# Designing a Nanobody Against an Acidic, Mixed-Character Surface

How does a binder grip a surface where acids, an arginine, greasy patches and exposed backbone lie side by side? That is the problem posed by this site on a phosphohydrolase from *Bradyrhizobium retamae*. The partner is a nanobody, a single-domain antibody fragment. Structures and outcomes here are all computed, not measured, so real experiments might show different effects.

Target sequence: MYDGRMVDVLNLQPEDVRPHNFIHSICNLNRYTGHLPFPISVGLHSLRMAERVPPHLRQAALIHDWSEACFNDIASPIKATLGNYKKHEKAAGRVIFDAMHVPYELLAEIKQYDVKIRQDERIATWGYENWKSDKWTHDGDAQPIGITFVEQHWRDVRAEYTDYFVRYFPEQDLITWRT

Starting nanobody sequence: QVQLQESGGGLVMTGGSLRLSCAVSGRTDDIFYVAWFRQAPGKEREFVSGMNWETGFSYSADSVKDRFTISRDKTKNTVYLQMNSLKPEDTAVYYCAAVGKGQRFRLTRSDSYNYWGQGTQVTVSS

Here is the predicted structure of the unmutated complex.
Amino acid sequence: MYDGRMVDVLNLQPEDVRPHNFIHSICNLNRYTGHLPFPISVGLHSLRMAERVPPHLRQAALIHDWSEACFNDIASPIKATLGNYKKHEKAAGRVIFDAMHVPYELLAEIKQYDVKIRQDERIATWGYENWKSDKWTHDGDAQPIGITFVEQHWRDVRAEYTDYFVRYFPEQDLITWRT
Amino acid sequence: QVQLQESGGGLVMTGGSLRLSCAVSGRTDDIFYVAWFRQAPGKEREFVSGMNWETGFSYSADSVKDRFTISRDKTKNTVYLQMNSLKPEDTAVYYCAAVGKGQRFRLTRSDSYNYWGQGTQVTVSS
Repeated sequence: MYDGRMVDVLNLQPEDVRPHNFIHSICNLNRYTGHLPFPISVGLHSLRMAERVPPHLRQAALIHDWSEACFNDIASPIKATLGNYKKHEKAAGRVIFDAMHVPYELLAEIKQYDVKIRQDERIATWGYENWKSDKWTHDGDAQPIGITFVEQHWRDVRAEYTDYFVRYFPEQDLITWRT
Repeated sequence: QVQLQESGGGLVMTGGSLRLSCAVSGRTDDIFYVAWFRQAPGKEREFVSGMNWETGFSYSADSVKDRFTISRDKTKNTVYLQMNSLKPEDTAVYYCAAVGKGQRFRLTRSDSYNYWGQGTQVTVSS
């Protein structure tokens, strides 16, 4: 983890859920295996989602992909071929949500926004002409939310994410950034 | 290495307004968050409003969010608390506090803050 602690991600414990480790990691973990013309991190994706969801979903949206700090951002078609991967990722996600005092069942409500924001990400990087191709039919007719993604330095993304985290989780501990 | 000095407290009528100032000096590049806390007689110190020193992003307690506004002027190294529509229950000593970088931090917890001013009295009369 970013703080130098050894963590068993297959047997995640509540005390392993330390916000600064997850925040730093996801703000440096690029979506789409780094193929985008500019980086969109898991952190940037999550903070933009949290800005657009209803108030009762903001906490869940902000942390919904924290398990990817343990398991990476793996494309859904590939993930489906990896034996127990989804089981382990779900188990870690439940530990994370419980430790953060966020109901795990809110993830089901988050999925619709996740599908829509993928369209905004494609538009920002592939352009309007290419964002809806025959190869992306697994998202159905999902329409973008209207989020504009622009290139941002990962430290600026981490700072902005941190401000939302402090606001939405005012009773949670955070180690403040040195850099 | 960071010093905080509050000013602007005083006596004000119910429904009135008051602006508190917190002058920040010393190693201001070490500051992560600045907050206002208050303590009424016989009560625990409670969070009022806080702000990221660099970005200006802010959060206020539900009891004051519609009436109090935190702001800062980095050119003067000063944080402000604008208090409007004051009520007798707002009577307290108001403290400016700050937390540095590399510290354990919980926005609303007074024990997370490394630096404290001496406080300024605000009294709201009927």

On the target, a helix presents Glu160, Asp163, Val166 and Arg167. A loop carries Glu171 and Asp173, and a strand, Leu174 to Thr176, leads on to Trp177 and Arg178. In the starting model, the nanobody's CDR3 pairs backbone to backbone with the strand, while its CDR1 and CDR2 lean over the helix.

Each step tests a change on the reference, the best design so far. A change joins the reference only if predicted binding improves.

## Step 1: Phe32→Gln

Phe32, in the binder's CDR1, packs against target Thr176. The change swaps an aromatic ring for a smaller, polar amide.

Engineered into the reference, Gln32 is predicted to preserve binding, so Phe32 stays. Gln32 still rests on Thr176. Nearby, binder Tyr33 trades Val166 for Thr176, and Arg104 and Leu107 each lose a packing contact. Thr176 has both a methyl and a hydroxyl group, which may be why it tolerates either side chain.

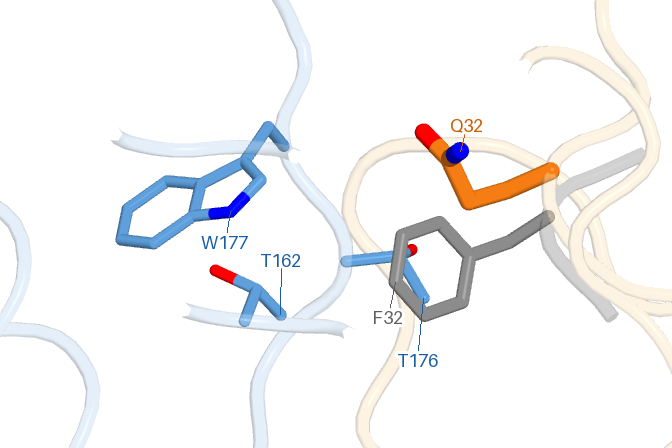
Phe32→Gln near target residues Thr162, Thr176 and Trp177, with the old side chain in gray, the new one in orange and the target in blue. Dashes in these pictures mark polar contacts in a single prediction; some don't hold up in repeat predictions, and the text doesn't count them.

## Step 2: Arg106→Tyr

Arg106, in CDR3, forms a salt bridge with target Asp173, hydrogen-bonds through its side chain to the backbone of Glu171, and packs on Glu171 and Gln172.

Per the model, binding moves downward relative to the reference, and Arg106 stays. Tyr106 still packs on Glu171, Gln172 and Asp173, but the salt bridge and that hydrogen bond are gone. Hydrogen bonds from Tyr33, Gly100 and Gly102 also disappear. The likely reason is that a neutral ring cannot replace a positive charge beside these acids.

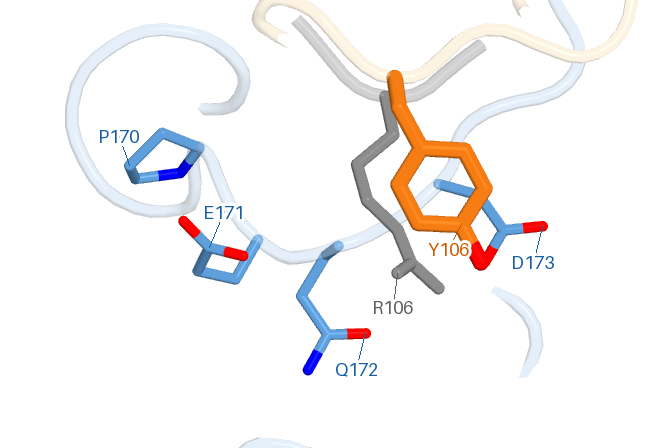
Arg106→Tyr beside target residues Pro170, Glu171, Gln172 and Asp173.

## Step 3: Phe105→Leu

Phe105, in CDR3, packs on target Val166 and Thr176 while its backbone pairs with that of Leu174.

With this change, the complex seems more tightly bound in the prediction, and Leu105 enters the reference. It keeps the backbone pairing and the Thr176 contact but gives up Val166. Phe32 now reaches Trp177, while Tyr59 and Leu107 let go of Pro170. These mixed shifts do not clearly explain the gain; perhaps a smaller greasy side chain simply suits the space better.

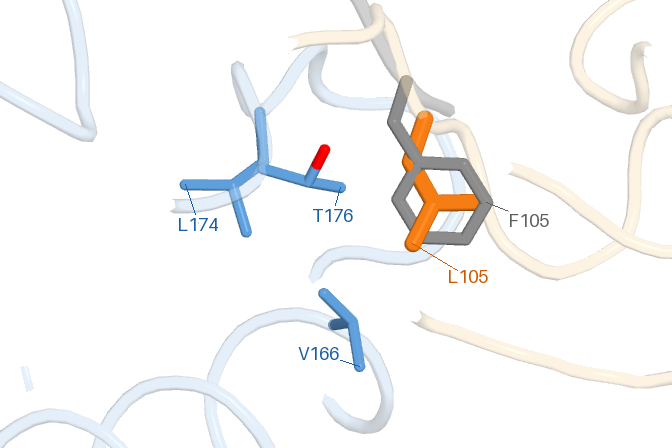
Phe105→Leu near target residues Val166, Leu174 and Thr176.

## Step 4: Gly102→Tyr

Gly102, in CDR3, makes two kinds of hydrogen bond to target Thr176, both through its own backbone. The change adds a large aromatic side chain.

With Tyr102 introduced, the predicted affinity falls, and glycine stays. Yet the backbone bonds survive, and the new ring packs on Ile175 and Arg178 and hydrogen-bonds to Arg178. The contacts therefore do not explain the loss. A cost of placing any side chain here is one possibility.

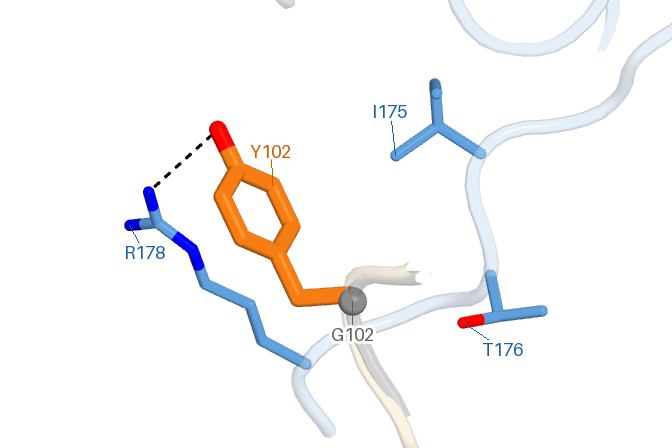
Gly102→Tyr near target residues Ile175, Thr176 and Arg178.

## Step 5: Asn52→Lys + Phe57→Tyr

Both positions are in CDR2. Asn52 hydrogen-bonds to target Asp163 and packs on it; Phe57 packs on Asp163, Tyr164 and Arg167.

What the pair does to predicted binding is reduce it, by a large margin, so neither change is kept. On paper the new contacts look rich: Lys52 forms a salt bridge with Asp163 and hydrogen-bonds to the backbone of Ala159, and Tyr57 adds a hydrogen bond to Arg167. Elsewhere, Phe32 loses Trp177, and Tyr33 and Leu107 lose Val166. That disturbance may matter, but the pair does not show which change is responsible.

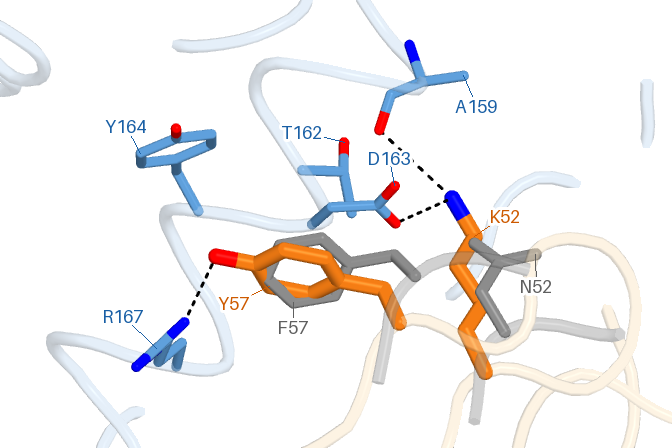
Asn52→Lys and Phe57→Tyr around target residues Ala159, Thr162, Asp163, Tyr164 and Arg167.

## Step 6: Leu107→Met

Leu107, in CDR3, packs on target Val166. Methionine is also hydrophobic, but unbranched and more flexible.

Scored against the reference, the change is predicted to be inconsequential, and Leu107 stays. Met107 packs on Val166 just as leucine does, so one greasy side chain probably stands in for the other.

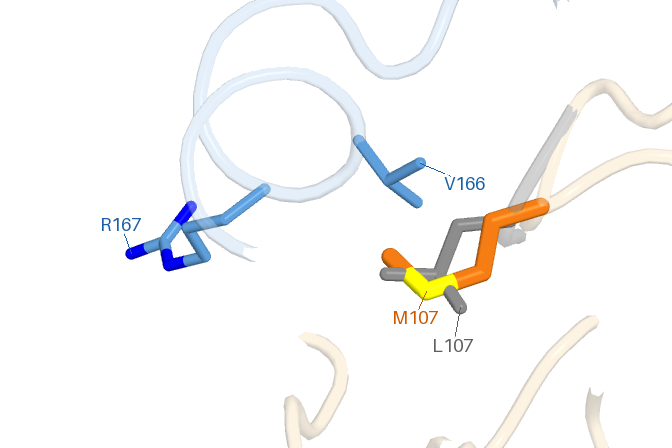
Leu107→Met near target residues Val166 and Arg167.

## Step 7: Gly100→Phe

Gly100, in CDR3, offers a backbone hydrogen bond to target Thr176.

Engineered into the reference, Phe100 is predicted to loosen binding, and glycine stays. The new ring finds no lasting partner on the target, and the Gly100 hydrogen bond vanishes. Gly102 and Gln103 each lose one of their backbone bonds to Thr176 as well, despite some added packing on Val166 and Pro170. The bulky ring probably disturbs the loop without earning a contact in return.

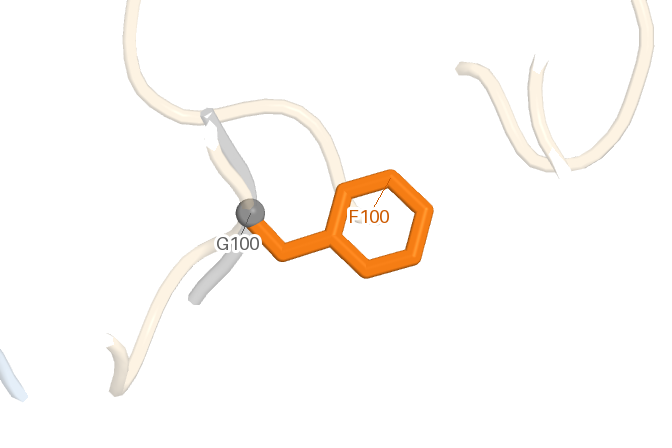
Gly100→Phe, where no target residue is close enough to be drawn.

## Step 8: Gly100→Asn + Gln103→Tyr

Gly100 again supplies its backbone bond to Thr176. Gln103, also in CDR3, bonds to the same residue through its backbone in two ways.

Per the model, binding moves sharply downward, and neither change is kept. Asn100 makes no stable contact, Tyr103 only grazes the strand, and the backbone bonds at both positions are lost. Losing that pairing is a plausible cause, though the two changes cannot be separated.

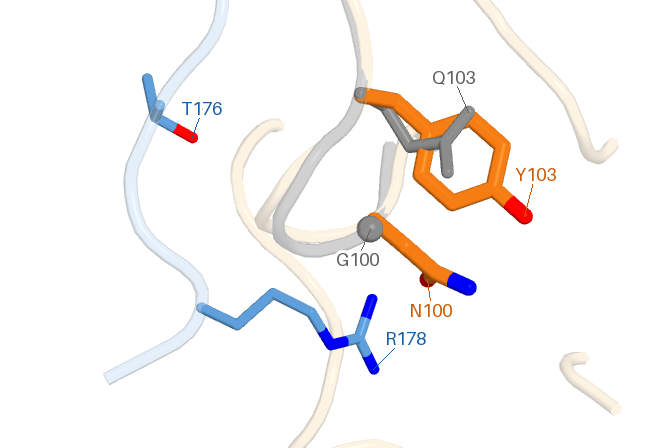
Gly100→Asn and Gln103→Tyr near target residues Thr176 and Arg178.

## Step 9: Phe57→Met

Phe57 lies across target Asp163, Tyr164 and Arg167. Methionine keeps the hydrophobic character but removes the ring.

With Met57, the complex seems just as tightly bound by prediction, and Phe57 stays. Met57 packs on the same three residues, suggesting that the aromatic ring is not essential. Small exchanges elsewhere, including the loss of Phe32's contact with Trp177, have no visible net effect.

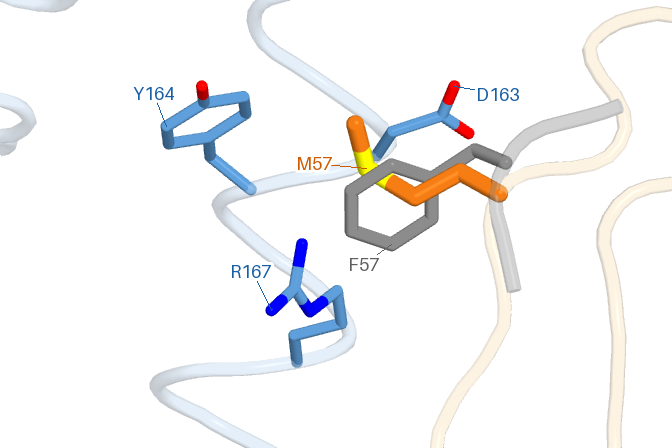
Phe57→Met near target residues Asp163, Tyr164 and Arg167.

## Step 10: Phe57→Asp + Gln103→Tyr

Phe57 still packs on the helix, and Gln103 still pairs with Thr176 through its backbone.

With both changes introduced, the predicted affinity falls, and the reference is unchanged. Asp57 gains a salt bridge with target Arg167 but sits close to Asp163, which carries the same negative charge. Tyr103 keeps its backbone bonds this time. Repulsion between the two acids may contribute, though the pair leaves the cause unproven.

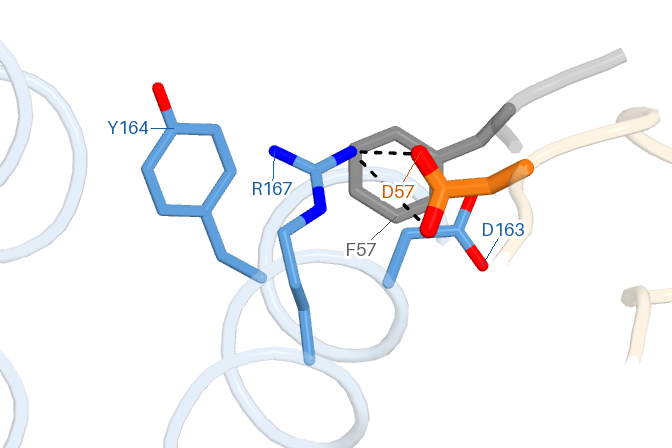
Phe57→Asp near target residues Asp163, Tyr164 and Arg167.

## Step 11: Phe57→Arg + Lys101→Arg

Phe57 makes the same helix contacts as before. Lys101, in CDR3, lies only loosely near target Thr176, Trp177 and Arg178.

What this pair does to predicted binding is improve it, and both changes enter the reference. Arg57 forms a salt bridge with Glu160 and packs on Glu160 and Asp163. Arg101 packs on Trp177 and Arg178, and its side chain hydrogen-bonds to the backbone of Trp177. A positive charge facing the helix's acids is a sensible reason, but the credit cannot be divided between the two.

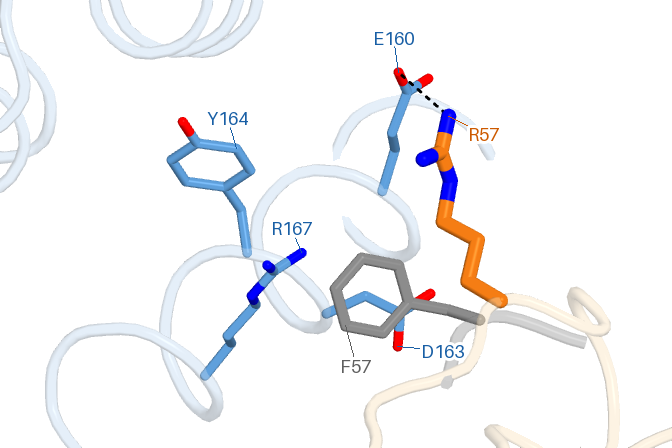
Phe57→Arg near target residues Glu160, Asp163, Tyr164 and Arg167.

## Step 12: Arg104→Leu

Arg104, in CDR3, forms a salt bridge with target Asp173 and packs on Asp173 and Ile175.

Scored against the reference, the change is predicted to be detrimental, and Arg104 stays. Leu104 still touches Asp173 but loses both the salt bridge and Ile175. Leucine has no charge to offer the acid, which probably accounts for the drop.

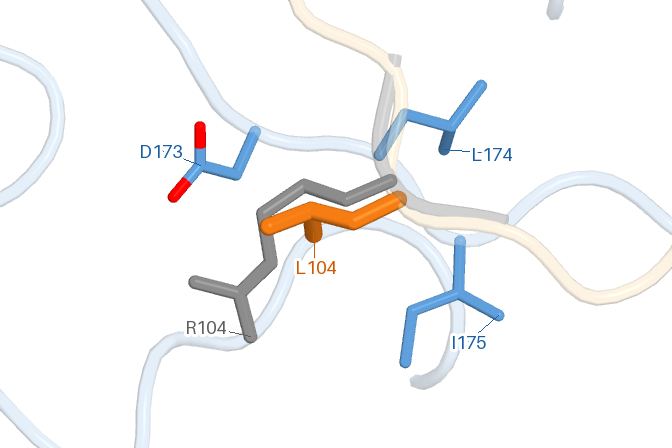
Arg104→Leu near target residues Asp173, Leu174 and Ile175.

## Step 13: Asn52→Tyr

Asn52 holds target Asp163 with a hydrogen bond and packs against it.

Engineered into the reference, Tyr52 is predicted to loosen binding greatly, and Asn52 stays. The ring packs on Thr162 and Asp163 but makes no hydrogen bond to the acid, while Phe32 picks up Leu174. Losing a compact polar partner for Asp163 is the likely reason, perhaps along with the added bulk.

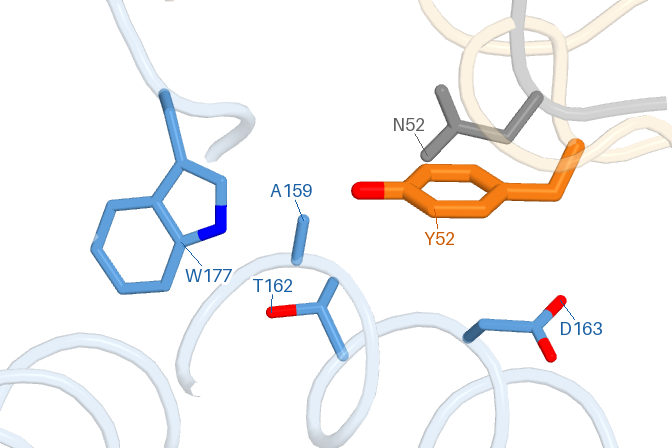
Asn52→Tyr near target residues Ala159, Thr162, Asp163 and Trp177.

## Step 14: Phe32→Arg

Phe32 now packs on both Thr176 and Trp177 of the target. The change brings in a long, positively charged side chain.

Per the model, binding moves upward, and Arg32 enters the reference. It keeps Thr176, and its side chain hydrogen-bonds to the backbone of Trp177 and Arg178. Tyr33 gains a hydrogen bond to Asp163, while Arg101 gives up Trp177. The new polar contacts with exposed backbone probably outweigh the lost aromatic packing.

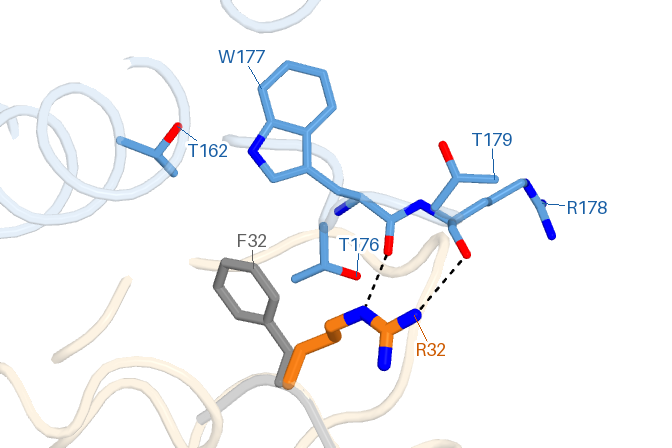
Phe32→Arg near target residues Thr162, Thr176, Trp177, Arg178 and Thr179.

## Step 15: Val99→Ser + Gly102→Leu

Val99, in CDR3, only skims target Thr176, whereas Gly102 holds that residue through its backbone hydrogen bonds.

With both changes, the complex seems far more loosely bound in the prediction, and neither is kept. The model settles on no dependable arrangement, so there are no new contacts to interpret. The added bulk at Gly102 is a suspect, but the pair does not isolate it.

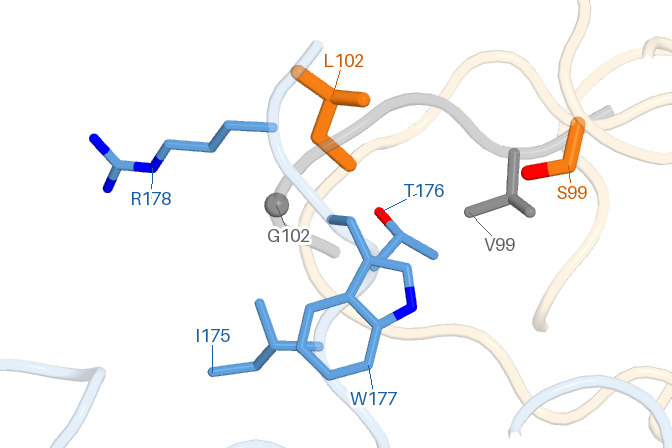
Val99→Ser and Gly102→Leu near target residues Ile175, Thr176, Trp177 and Arg178.

## Step 16: Gly102→Ala

Gly102 makes the same backbone bonds to Thr176. Alanine adds just one methyl group.

With Ala102 introduced, the predicted affinity falls steeply, and glycine stays. Again no trustworthy placement emerges, so the contacts cannot explain the result. Since this change stands alone, it does suggest that even a tiny side chain is poorly tolerated here.

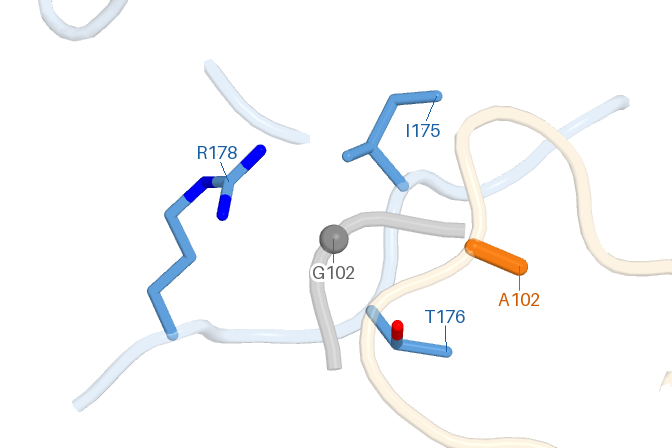
Gly102→Ala, laid onto the earlier design's pose, near target residues Ile175, Thr176 and Arg178.

## Step 17: Arg101→Lys + Arg106→Asp

Arg101 packs on target Arg178. Arg106 forms salt bridges with Glu171 and Asp173 and hydrogen-bonds through its side chain to the backbone of Glu171.

What this pair does to predicted binding is reduce it severely, and neither change is kept. The model offers no reliable interface to read. Placing a negative charge where Arg106 meets two acids is a likely contributor, though Arg101→Lys changes at the same time.

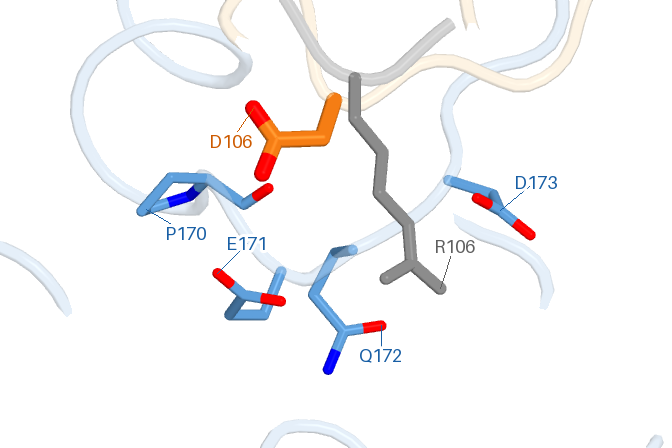
Arg106→Asp, laid onto the earlier design's pose, near target residues Pro170, Glu171, Gln172 and Asp173.

## The resulting design

The best design is the reference from Step 14, carrying Phe32→Arg, Phe57→Arg, Lys101→Arg and Phe105→Leu. Its predicted binding is far better than the starting nanobody's.

Final nanobody sequence: QVQLQESGGGLVMTGGSLRLSCAVSGRTDDIRYVAWFRQAPGKEREFVSGMNWETGRSYSADSVKDRFTISRDKTKNTVYLQMNSLKPEDTAVYYCAAVGRGQRLRLTRSDSYNYWGQGTQVTVSS

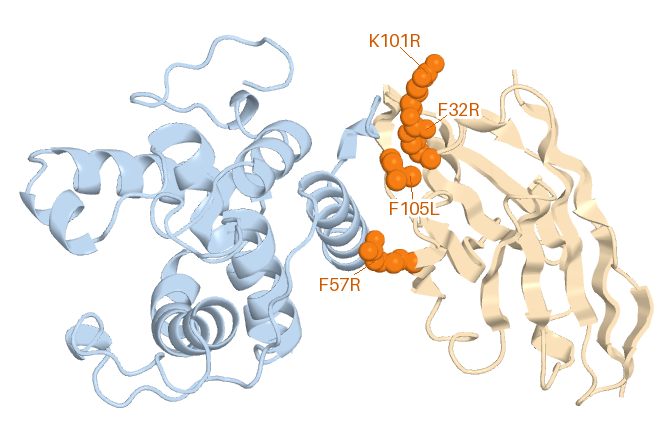
The whole final complex, with the target in pale blue, the binder in pale orange and the side chains that differ from the start as orange spheres.

## What this target wants from a binder

The predictions favor positive charge facing the target's acids. Arg106 and Arg104 meet the loop around Asp173, and neutral replacements at either position weaken predicted binding. At position 57, arginine appears in an improved pair and methionine is neutral, while aspartate appears in a weaker one.

Charge alone is not enough. Position 52 favors asparagine, a compact polar partner for Asp163: tyrosine fares far worse, and so does lysine, though only tested alongside another change.

CDR3 should keep its backbone pairing with the strand. Position 102 favors glycine, since every substitution tried there coincides with a loss, two of them as single changes. Position 100 also favors glycine over phenylalanine, and probably over asparagine.

Modest hydrophobic side chains suit the middle of the loop: leucine improves on phenylalanine at 105, and leucine and methionine are interchangeable at 107. At position 32, a long side chain that can hydrogen-bond to the target's backbone is favored; arginine does this, while glutamine merely matches phenylalanine. Arginine at 101 looks promising, but its own contribution remains unseparated.

The main things to avoid are negative charge near the target's acids, bulk at the CDR3 glycines, and judging a change by its number of new contacts alone.